# Minibinder variants against a Bacillales MPN domain-containing protein

Target, an MPN domain-containing protein from Bacillales: MLHHCIVQLPYEACGLLSGKDWRATTLWTMDNVEKSPISFAMDTKQIEAVFGEMKKKGEELIGIYHSHPTAPPYPSHLDIAYAAYPDAAYIIVSLSGKSPEIGCFRIQNRQVTVWPWQTVIT

Starting minibinder: GLENKVKEIVAALVDKLLPGEKGIKASSKQFGPNVTKYAFESKNKLMEVHALREPDGSYELVVQVYNYPKLKVREYQVLLSPEGNVSMREL

Computed backbone of the complex, before any changes:
Amino acid sequence: MLHHCIVQLPYEACGLLSGKDWRATTLWTMDNVEKSPISFAMDTKQIEAVFGEMKKKGEELIGIYHSHPTAPPYPSHLDIAYAAYPDAAYIIVSLSGKSPEIGCFRIQNRQVTVWPWQTVIT
Amino acid sequence: GLENKVKEIVAALVDKLLPGEKGIKASSKQFGPNVTKYAFESKNKLMEVHALREPDGSYELVVQVYNYPKLKVREYQVLLSPEGNVSMREL
């Protein structure tokens, strides 16, 4: 996850995490089709293909991540407006400081709450 | 429909938020059936407008302005009602 966010600079990086029982075990790096330092979007066909692969592995969507090259590790208004997965963990990696900072949130009905995150990549 | 009014609002945002900028490169792209992104980039600024069309025909425009070299992002919300009423606020 973090390596992907760094190599995509100056653009926002994005991707998906899947697993079982709220344990993320598979990382799916995605293309940011906006190619922007302040916004991201994933291609709908790429999303559908990855969901198909998750299902083949017997896994569920656990989280959606993106990076903020120059903003704090908190959802922007655009992030909140675009949030389409109310049951997923929203993970934001800020690269604005000397070291990466990670926030994890639930976004439902345009409401943001802090969510304890666990990432298990095996 | 309100698509032409959205374009008028976007043009007005360029005048309001990018005053005096030269050599602005403009582009647009549709992301899915209900989201259009407009981008305006100069040497000093990047402005992105994401126009989100709601089921009732209203629009929410999320405006982000990025200022080189300060590395600050400012956000604005513009609401366009189905009746054509416009409001704007900074977020």

All structures and binding changes here were predicted by a computational model, not measured.

## E48Q and L91N

Owing to E48Q in strand 3 and L91N at the binder's C-terminus, the predicted complex weakened. Neither this variant nor the starting design could be placed reliably on the target, so no contact explained the loss. The start remained the template, the best design so far.

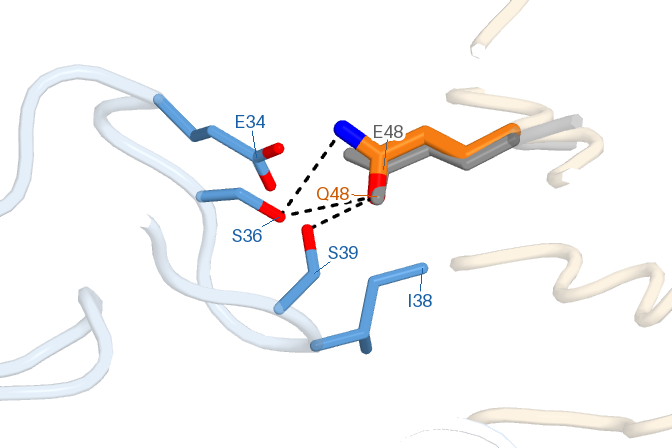
E48Q near target Glu34, Ser36, Ile38 and Ser39, with the old side chain gray, the new one orange and target residues blue. Throughout, dashed lines are the polar contacts of just the one model drawn; the discussion ignores those that don't recur across predictions.

## F31W and H50M

The F31W/H50M variant was predicted to lose affinity. It enlarged an aromatic ring in strand 1 and replaced a polar ring in strand 3 with a hydrophobic chain. The binding mode stayed uncertain, and neither mutation was kept.

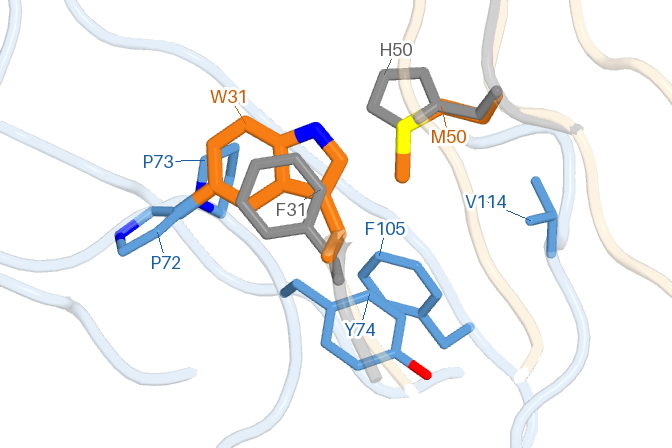
F31W and H50M near target Pro72, Pro73, Tyr74, Phe105 and Val114, with the old binder laid onto the new pose.

## Y66R

Next came Y66R, which worsened modelled binding. It put a flexible, positively charged side chain in place of an aromatic one in strand 4. With no dependable structure for either complex, the cause was unclear, and the template stood.

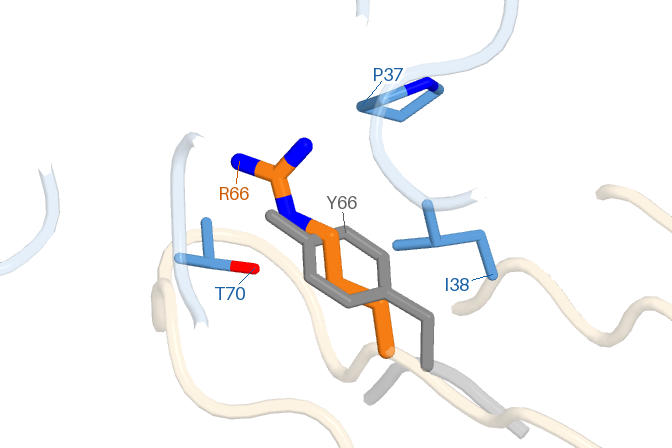
Y66R near target Pro37, Ile38 and Thr70.

## F31M and Y66L

Taken together, F31M and Y66L appeared to favor binding in the model. The binder now settled into a defined position, with Met31 in strand 1 against target Glu34 and Leu66 in strand 4 against target Pro37 and Ile38. Leucine plausibly suited that hydrophobic stretch of loop, although neither mutation was tested alone. The pair became part of the template.

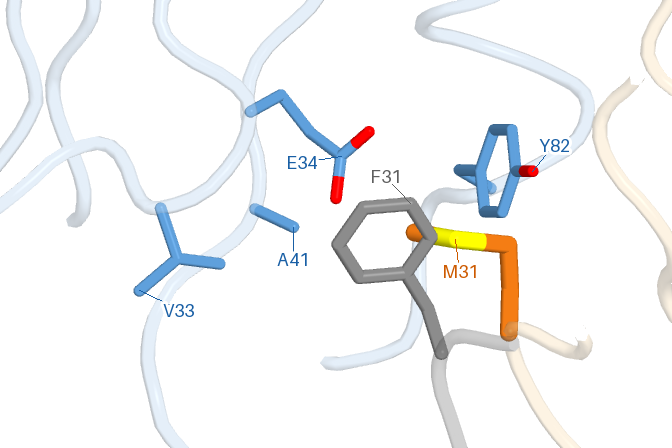
F31M near target Val33, Glu34, Ala41 and Tyr82.

## L46K

With L46K, the computed complex weakened. Leu46 in binder strand 3 had rested on target Pro37 and Ile38, and with lysine the placement became uncertain. A charge was probably a poor match for these nonpolar side chains. Leu46 stayed.

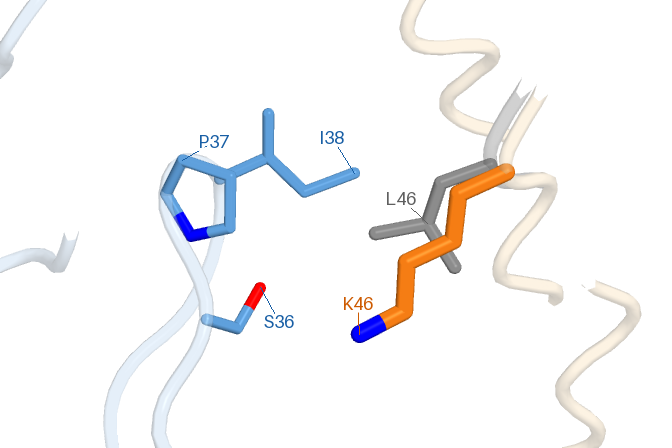
L46K near target Ser36, Pro37 and Ile38.

## Q64K

The Q64K variant gained predicted affinity. Gln64 in binder strand 4 had touched target Ile38 and Leu78. Lysine kept both contacts and added hydrogen bonds to the target's Ile38 backbone and to Ser76. Its longer hydrocarbon stem may have suited the hydrophobic neighbors better than glutamine did, so the gain need not have come from the new bonds. Q64K was carried forward.

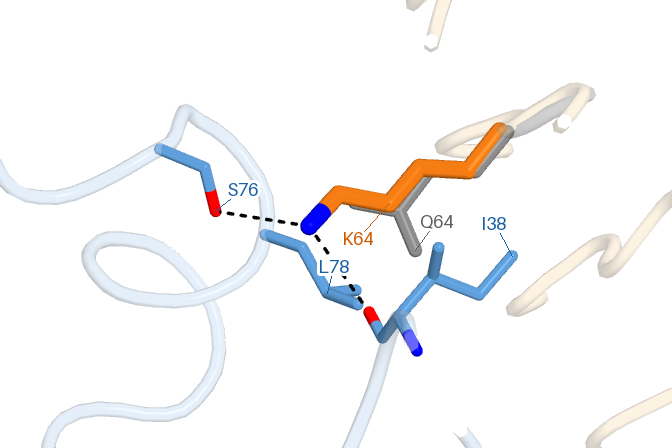
Q64K near target Ile38, Ser76 and Leu78.

## E60T

E60T, in strand 4, made modelled binding worse. The binder's Glu60 had formed a hydrogen bond with target His77 and a salt bridge with target Arg110, whereas the short, neutral threonine made no lasting contact. Binder Glu75 also lost its packing against target His77 and its bond to the Leu78 backbone, suggesting that Glu60 steadied this whole region. Glutamate was retained.

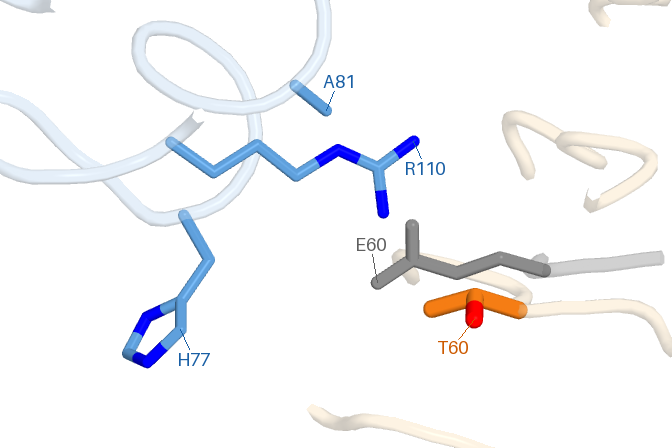
E60T near target His77, Ala81 and Arg110.

## E48N and L52I

As a pair, E48N and L52I appeared to disfavor predicted binding strongly. In binder strand 3, Glu48 had hydrogen-bonded to target Ser36 and Ser39 and leaned on Ile38, while Leu52 only grazed target Ala81. The variant had no reliable binding mode and was dropped. Losing the serine bonds seemed the likelier cause, though the pair could not establish that.

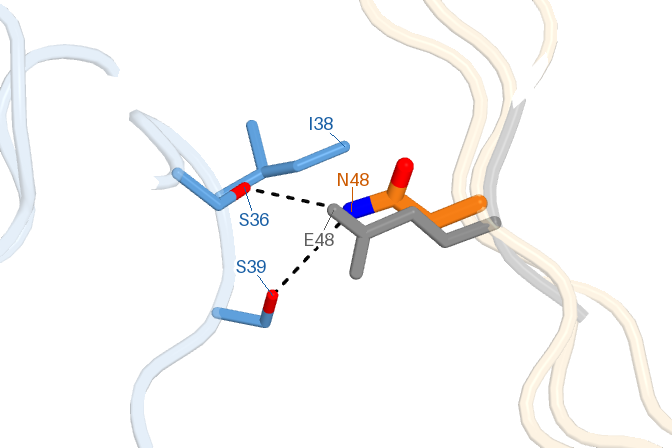
E48N near target Ser36, Ile38 and Ser39.

## E48D

Owing to E48D, the predicted complex weakened greatly. Aspartate kept the charge but was one methylene shorter, and the binder could no longer be placed with confidence. Position 48 therefore seemed to need enough length to reach target Ser36 and Ser39, with charge alone insufficient. The template kept Glu48.

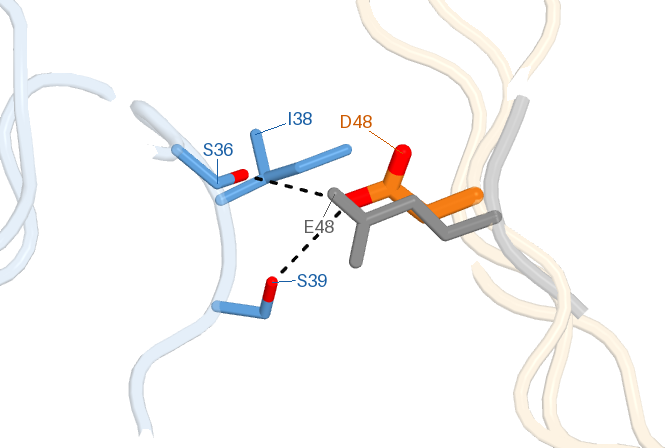
E48D near target Ser36, Ile38 and Ser39.

## L71R

The L71R variant showed a large gain in computed affinity. Leu71 in binder strand 5 had lain against target Thr70 and made a backbone hydrogen bond to it. Arginine kept only the packing, so the contacts did not explain the improvement. This variant became the template.

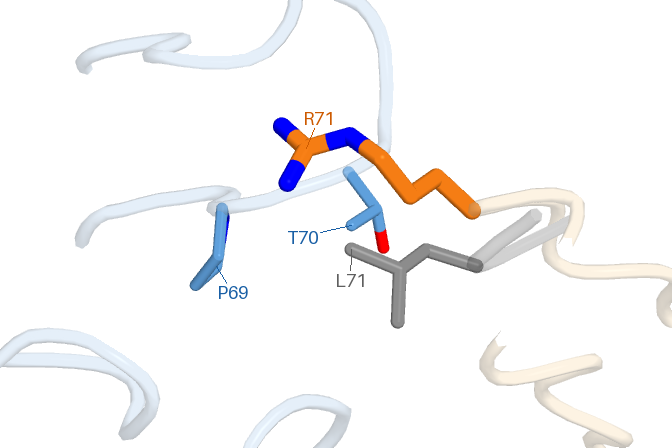
L71R near target Pro69 and Thr70.

## K29N

Then came K29N, which worsened predicted binding. Lys29 in binder strand 1 had formed a salt bridge with target Glu34, and the shorter, uncharged asparagine found no stable partner. Binder Leu52 gained packing against target Tyr82, apparently too little to offset the lost charge pair. Lys29 stayed.

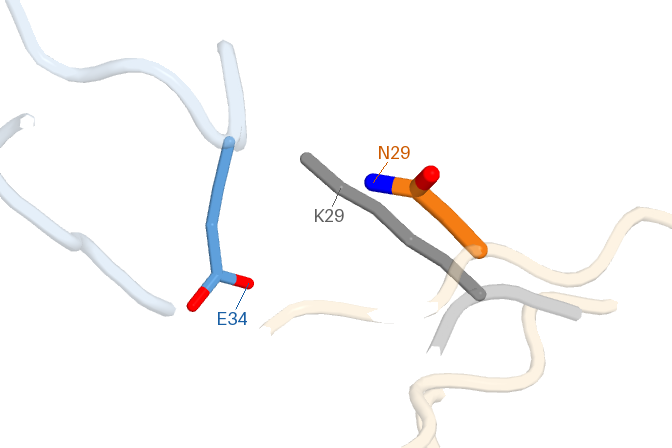
K29N near target Glu34.

## E48Q and R71N

In combination, E48Q and R71N appeared to disfavor binding strongly in the model. Yet binder Gln48 kept the bonds to target Ser36 and Ser39 and the contact with Ile38, and binder Asn71 still met target Thr70.

Elsewhere, binder Lys29 lost its salt bridge to target Glu34, binder His50 switched its hydrogen bond from target Tyr82 to Glu34, and binder Lys64 regained a bond to target Ser76 that the template lacked. These shifts did not clearly explain so large a loss, and removing either charge could have mattered. Neither mutation was kept.

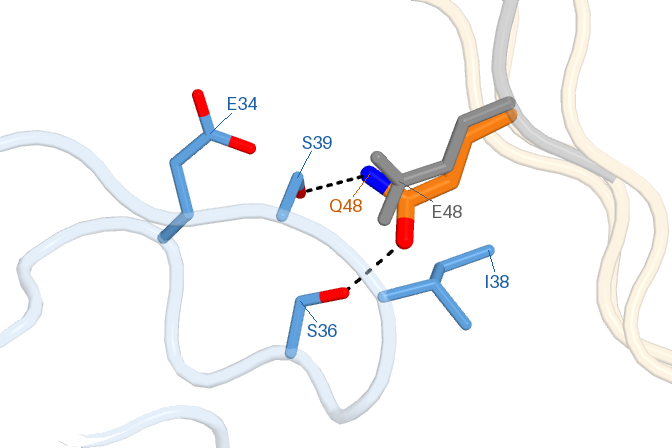
E48Q near target Glu34, Ser36, Ile38 and Ser39.

## A12D and L52F

With A12D and L52F, the modelled complex strengthened. Binder Leu52 had only brushed target Ala81, Tyr82 and Arg110, whereas phenylalanine sat against the helical residues Leu78, Ala81 and Tyr82. Binder Lys29 also gained packing against target Glu34. Position 12, in binder helix 1, made no consistent contact before or after. The larger ring was thus the likelier contributor, but it was not isolated, and both mutations entered the template.

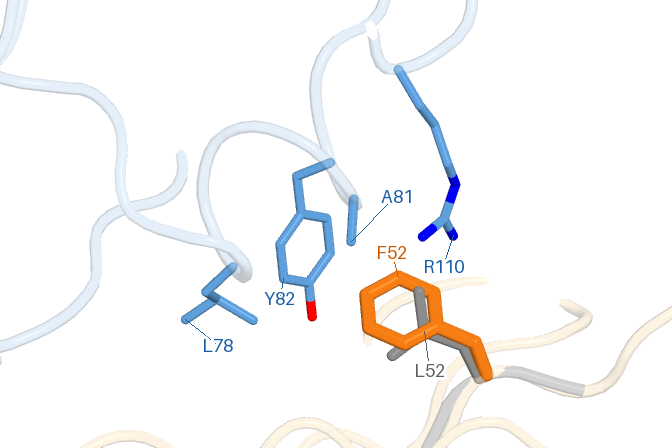
L52F near target Leu78, Ala81, Tyr82 and Arg110.

## E48V and K64V

The E48V/K64V variant suffered a large loss of predicted affinity. Valine side chains could make neither the bonds from binder Glu48 to target Ser36 and Ser39 nor the bond from binder Lys64 to the target's Ile38 backbone. No trustworthy arrangement of the complex emerged, and the template was unchanged.

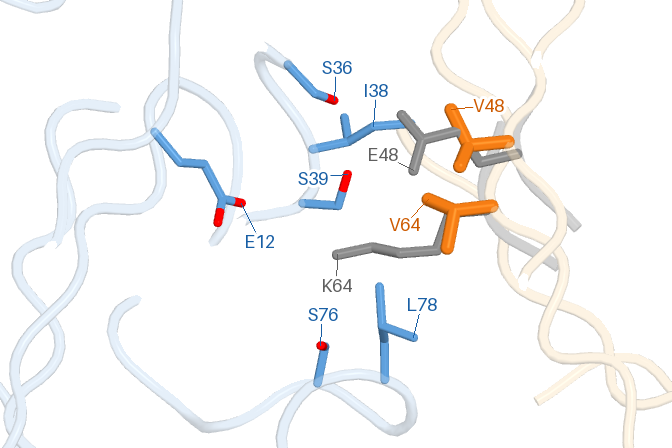
K64V and E48V near target Glu12, Ser36, Ile38, Ser39, Ser76 and Leu78.

## L17F

L17F, in helix 1, left computed binding about the same. Neither side chain at this position engaged the target steadily, which fitted the neutral result. Binder Val73 picked up a contact with target Ile38 without evident benefit, and the mutation was not adopted.

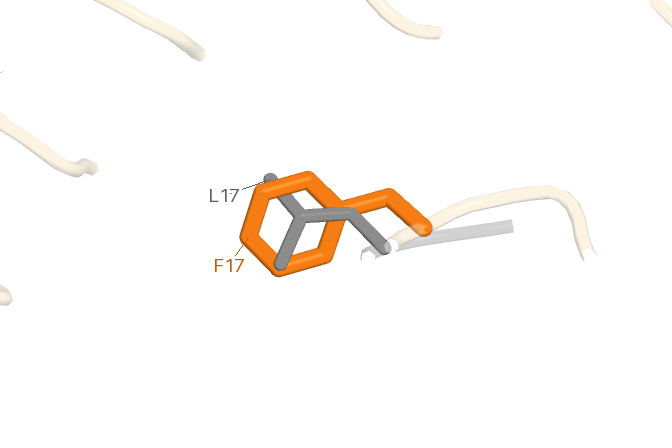
L17F, with no target residue close enough to be drawn.

## M31N and K64F

Taken together, M31N and K64F appeared to disfavor modelled binding strongly. Binder Asn31 exchanged methionine's packing against target Glu34 for hydrogen bonds to Glu34 and Tyr82 and packing against Tyr82. Binder Phe64 touched target Ile38, Ser76 and Leu78 but lacked lysine's bond to the Ile38 backbone.

Binder Lys37 took over from Lys29 in packing against target Glu34, and binder Glu75 lost contact with target Ser76. The binder's Glu48 also ended up near the like-charged target Glu34. That repulsion, or the ring's bulk, may have outweighed the new bonds, but neither mutation could be singled out. Both were dropped.

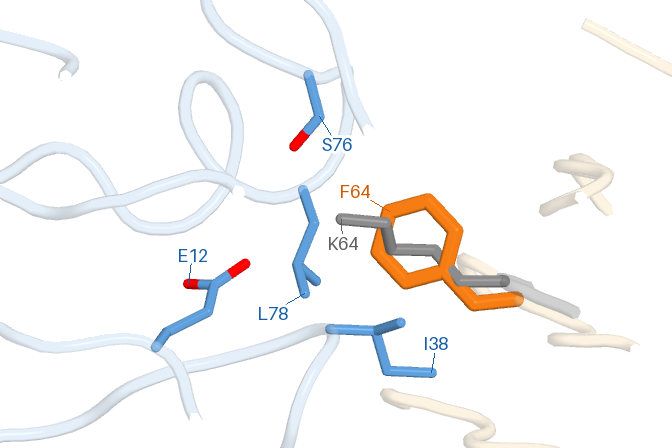
K64F near target Glu12, Ile38, Ser76 and Leu78.

## K64V

After K64V alone, the predicted complex stayed about as strong as before. Valine still touched target Ile38 and Leu78, although the bond to the Ile38 backbone disappeared, as did the one from binder Glu60 to target His77. Aliphatic packing therefore seemed sufficient at position 64, which pointed to E48V as the main liability in the E48V/K64V variant. The template kept Lys64.

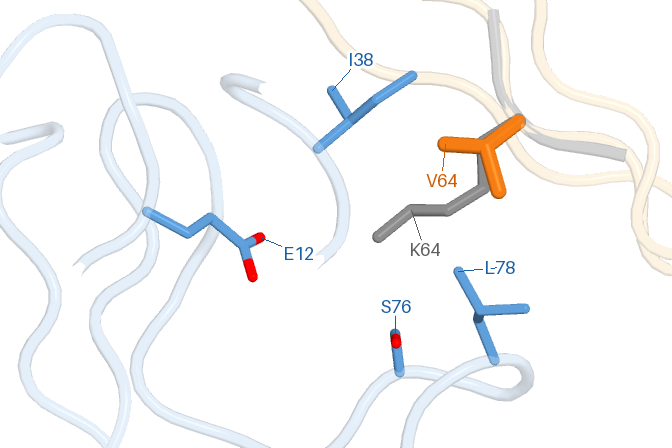
K64V near target Glu12, Ile38, Ser76 and Leu78.

## V35I

The V35I variant was predicted to keep roughly the template's affinity. Both valine and isoleucine, in binder strand 2, lay against target Tyr82. The extra carbon seemed to be tolerated without reaching a new partner, and Val35 stayed.

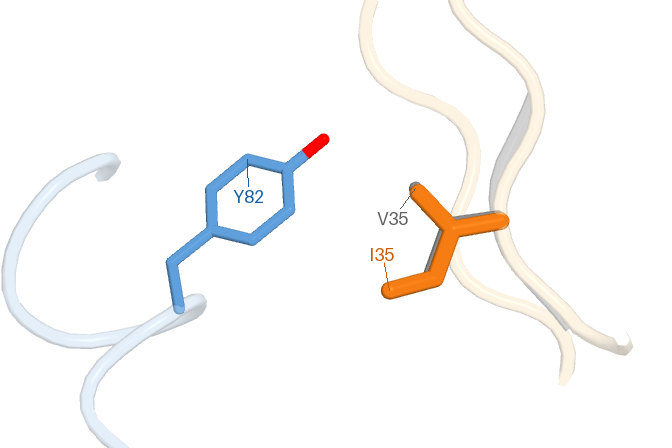
V35I near target Tyr82.

## V35F and E75Y

V35F was paired with E75Y, which together made computed binding far worse. Glu75 in binder strand 5 had rested against target Ser76 and His77 and hydrogen-bonded to the backbone of His77 and Leu78, while binder Val35 met target Tyr82. With both aromatics, the binder's placement became unreliable. A carboxylate suits exposed backbone amides at the start of a helix, so its removal may have been costly, but crowding at position 35 was also possible. Neither mutation was kept.

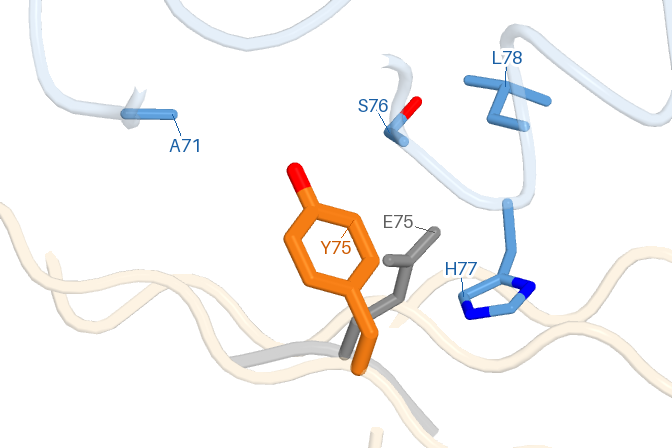
E75Y near target Ala71, Ser76, His77 and Leu78.

## A12D, F31M, L52F, Q64K, Y66L and L71R together

The best design overall carried these six mutations and was predicted to bind far better than the start, with a confidently modelled interface.

Its sequence: GLENKVKEIVADLVDKLLPGEKGIKASSKQMGPNVTKYAFESKNKLMEVHAFREPDGSYELVVKVLNYPKRKVREYQVLLSPEGNVSMREL

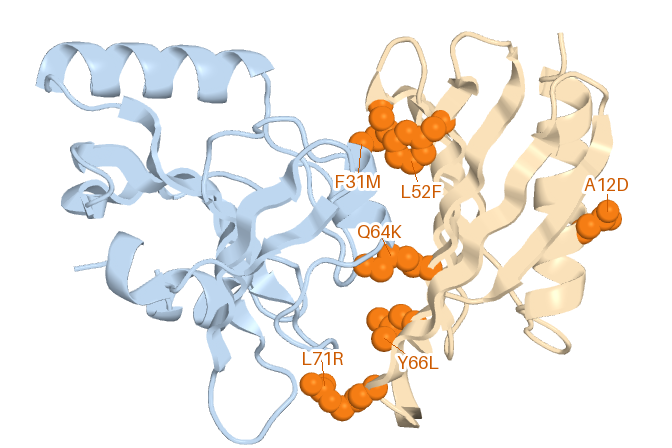
The whole final complex, with the target pale blue, the binder pale orange and side chains that differ from the start as orange spheres.

The predictions favored a binder sheet spanning the target's Glu34 to Ser39 loop and its His77 to Tyr82 helix. On the loop side, they favored a full-length glutamate at binder position 48 for the two serines, leucines at 46 and 66 against target Pro37 and Ile38, and Lys29 and Met31 beside target Glu34. Between loop and helix, binder position 64 accepted either lysine or valine against target Ile38 and Leu78.

On the helix side, the favored binder had Phe52 and a compact, branched residue at 35 against target Tyr82, Glu60 paired with target His77 and Arg110, and Glu75 bonded to the helix backbone. Binder Arg71 was strongly preferred to leucine, although it was not among the final interface contacts.

The predictions argued against shortening binder Glu48, putting lysine at 46, or removing the salt bridges from 29 and 60. Aromatics at 35, 64 and 75 also fared badly, though only in double mutants, so each remained a caution rather than a rule.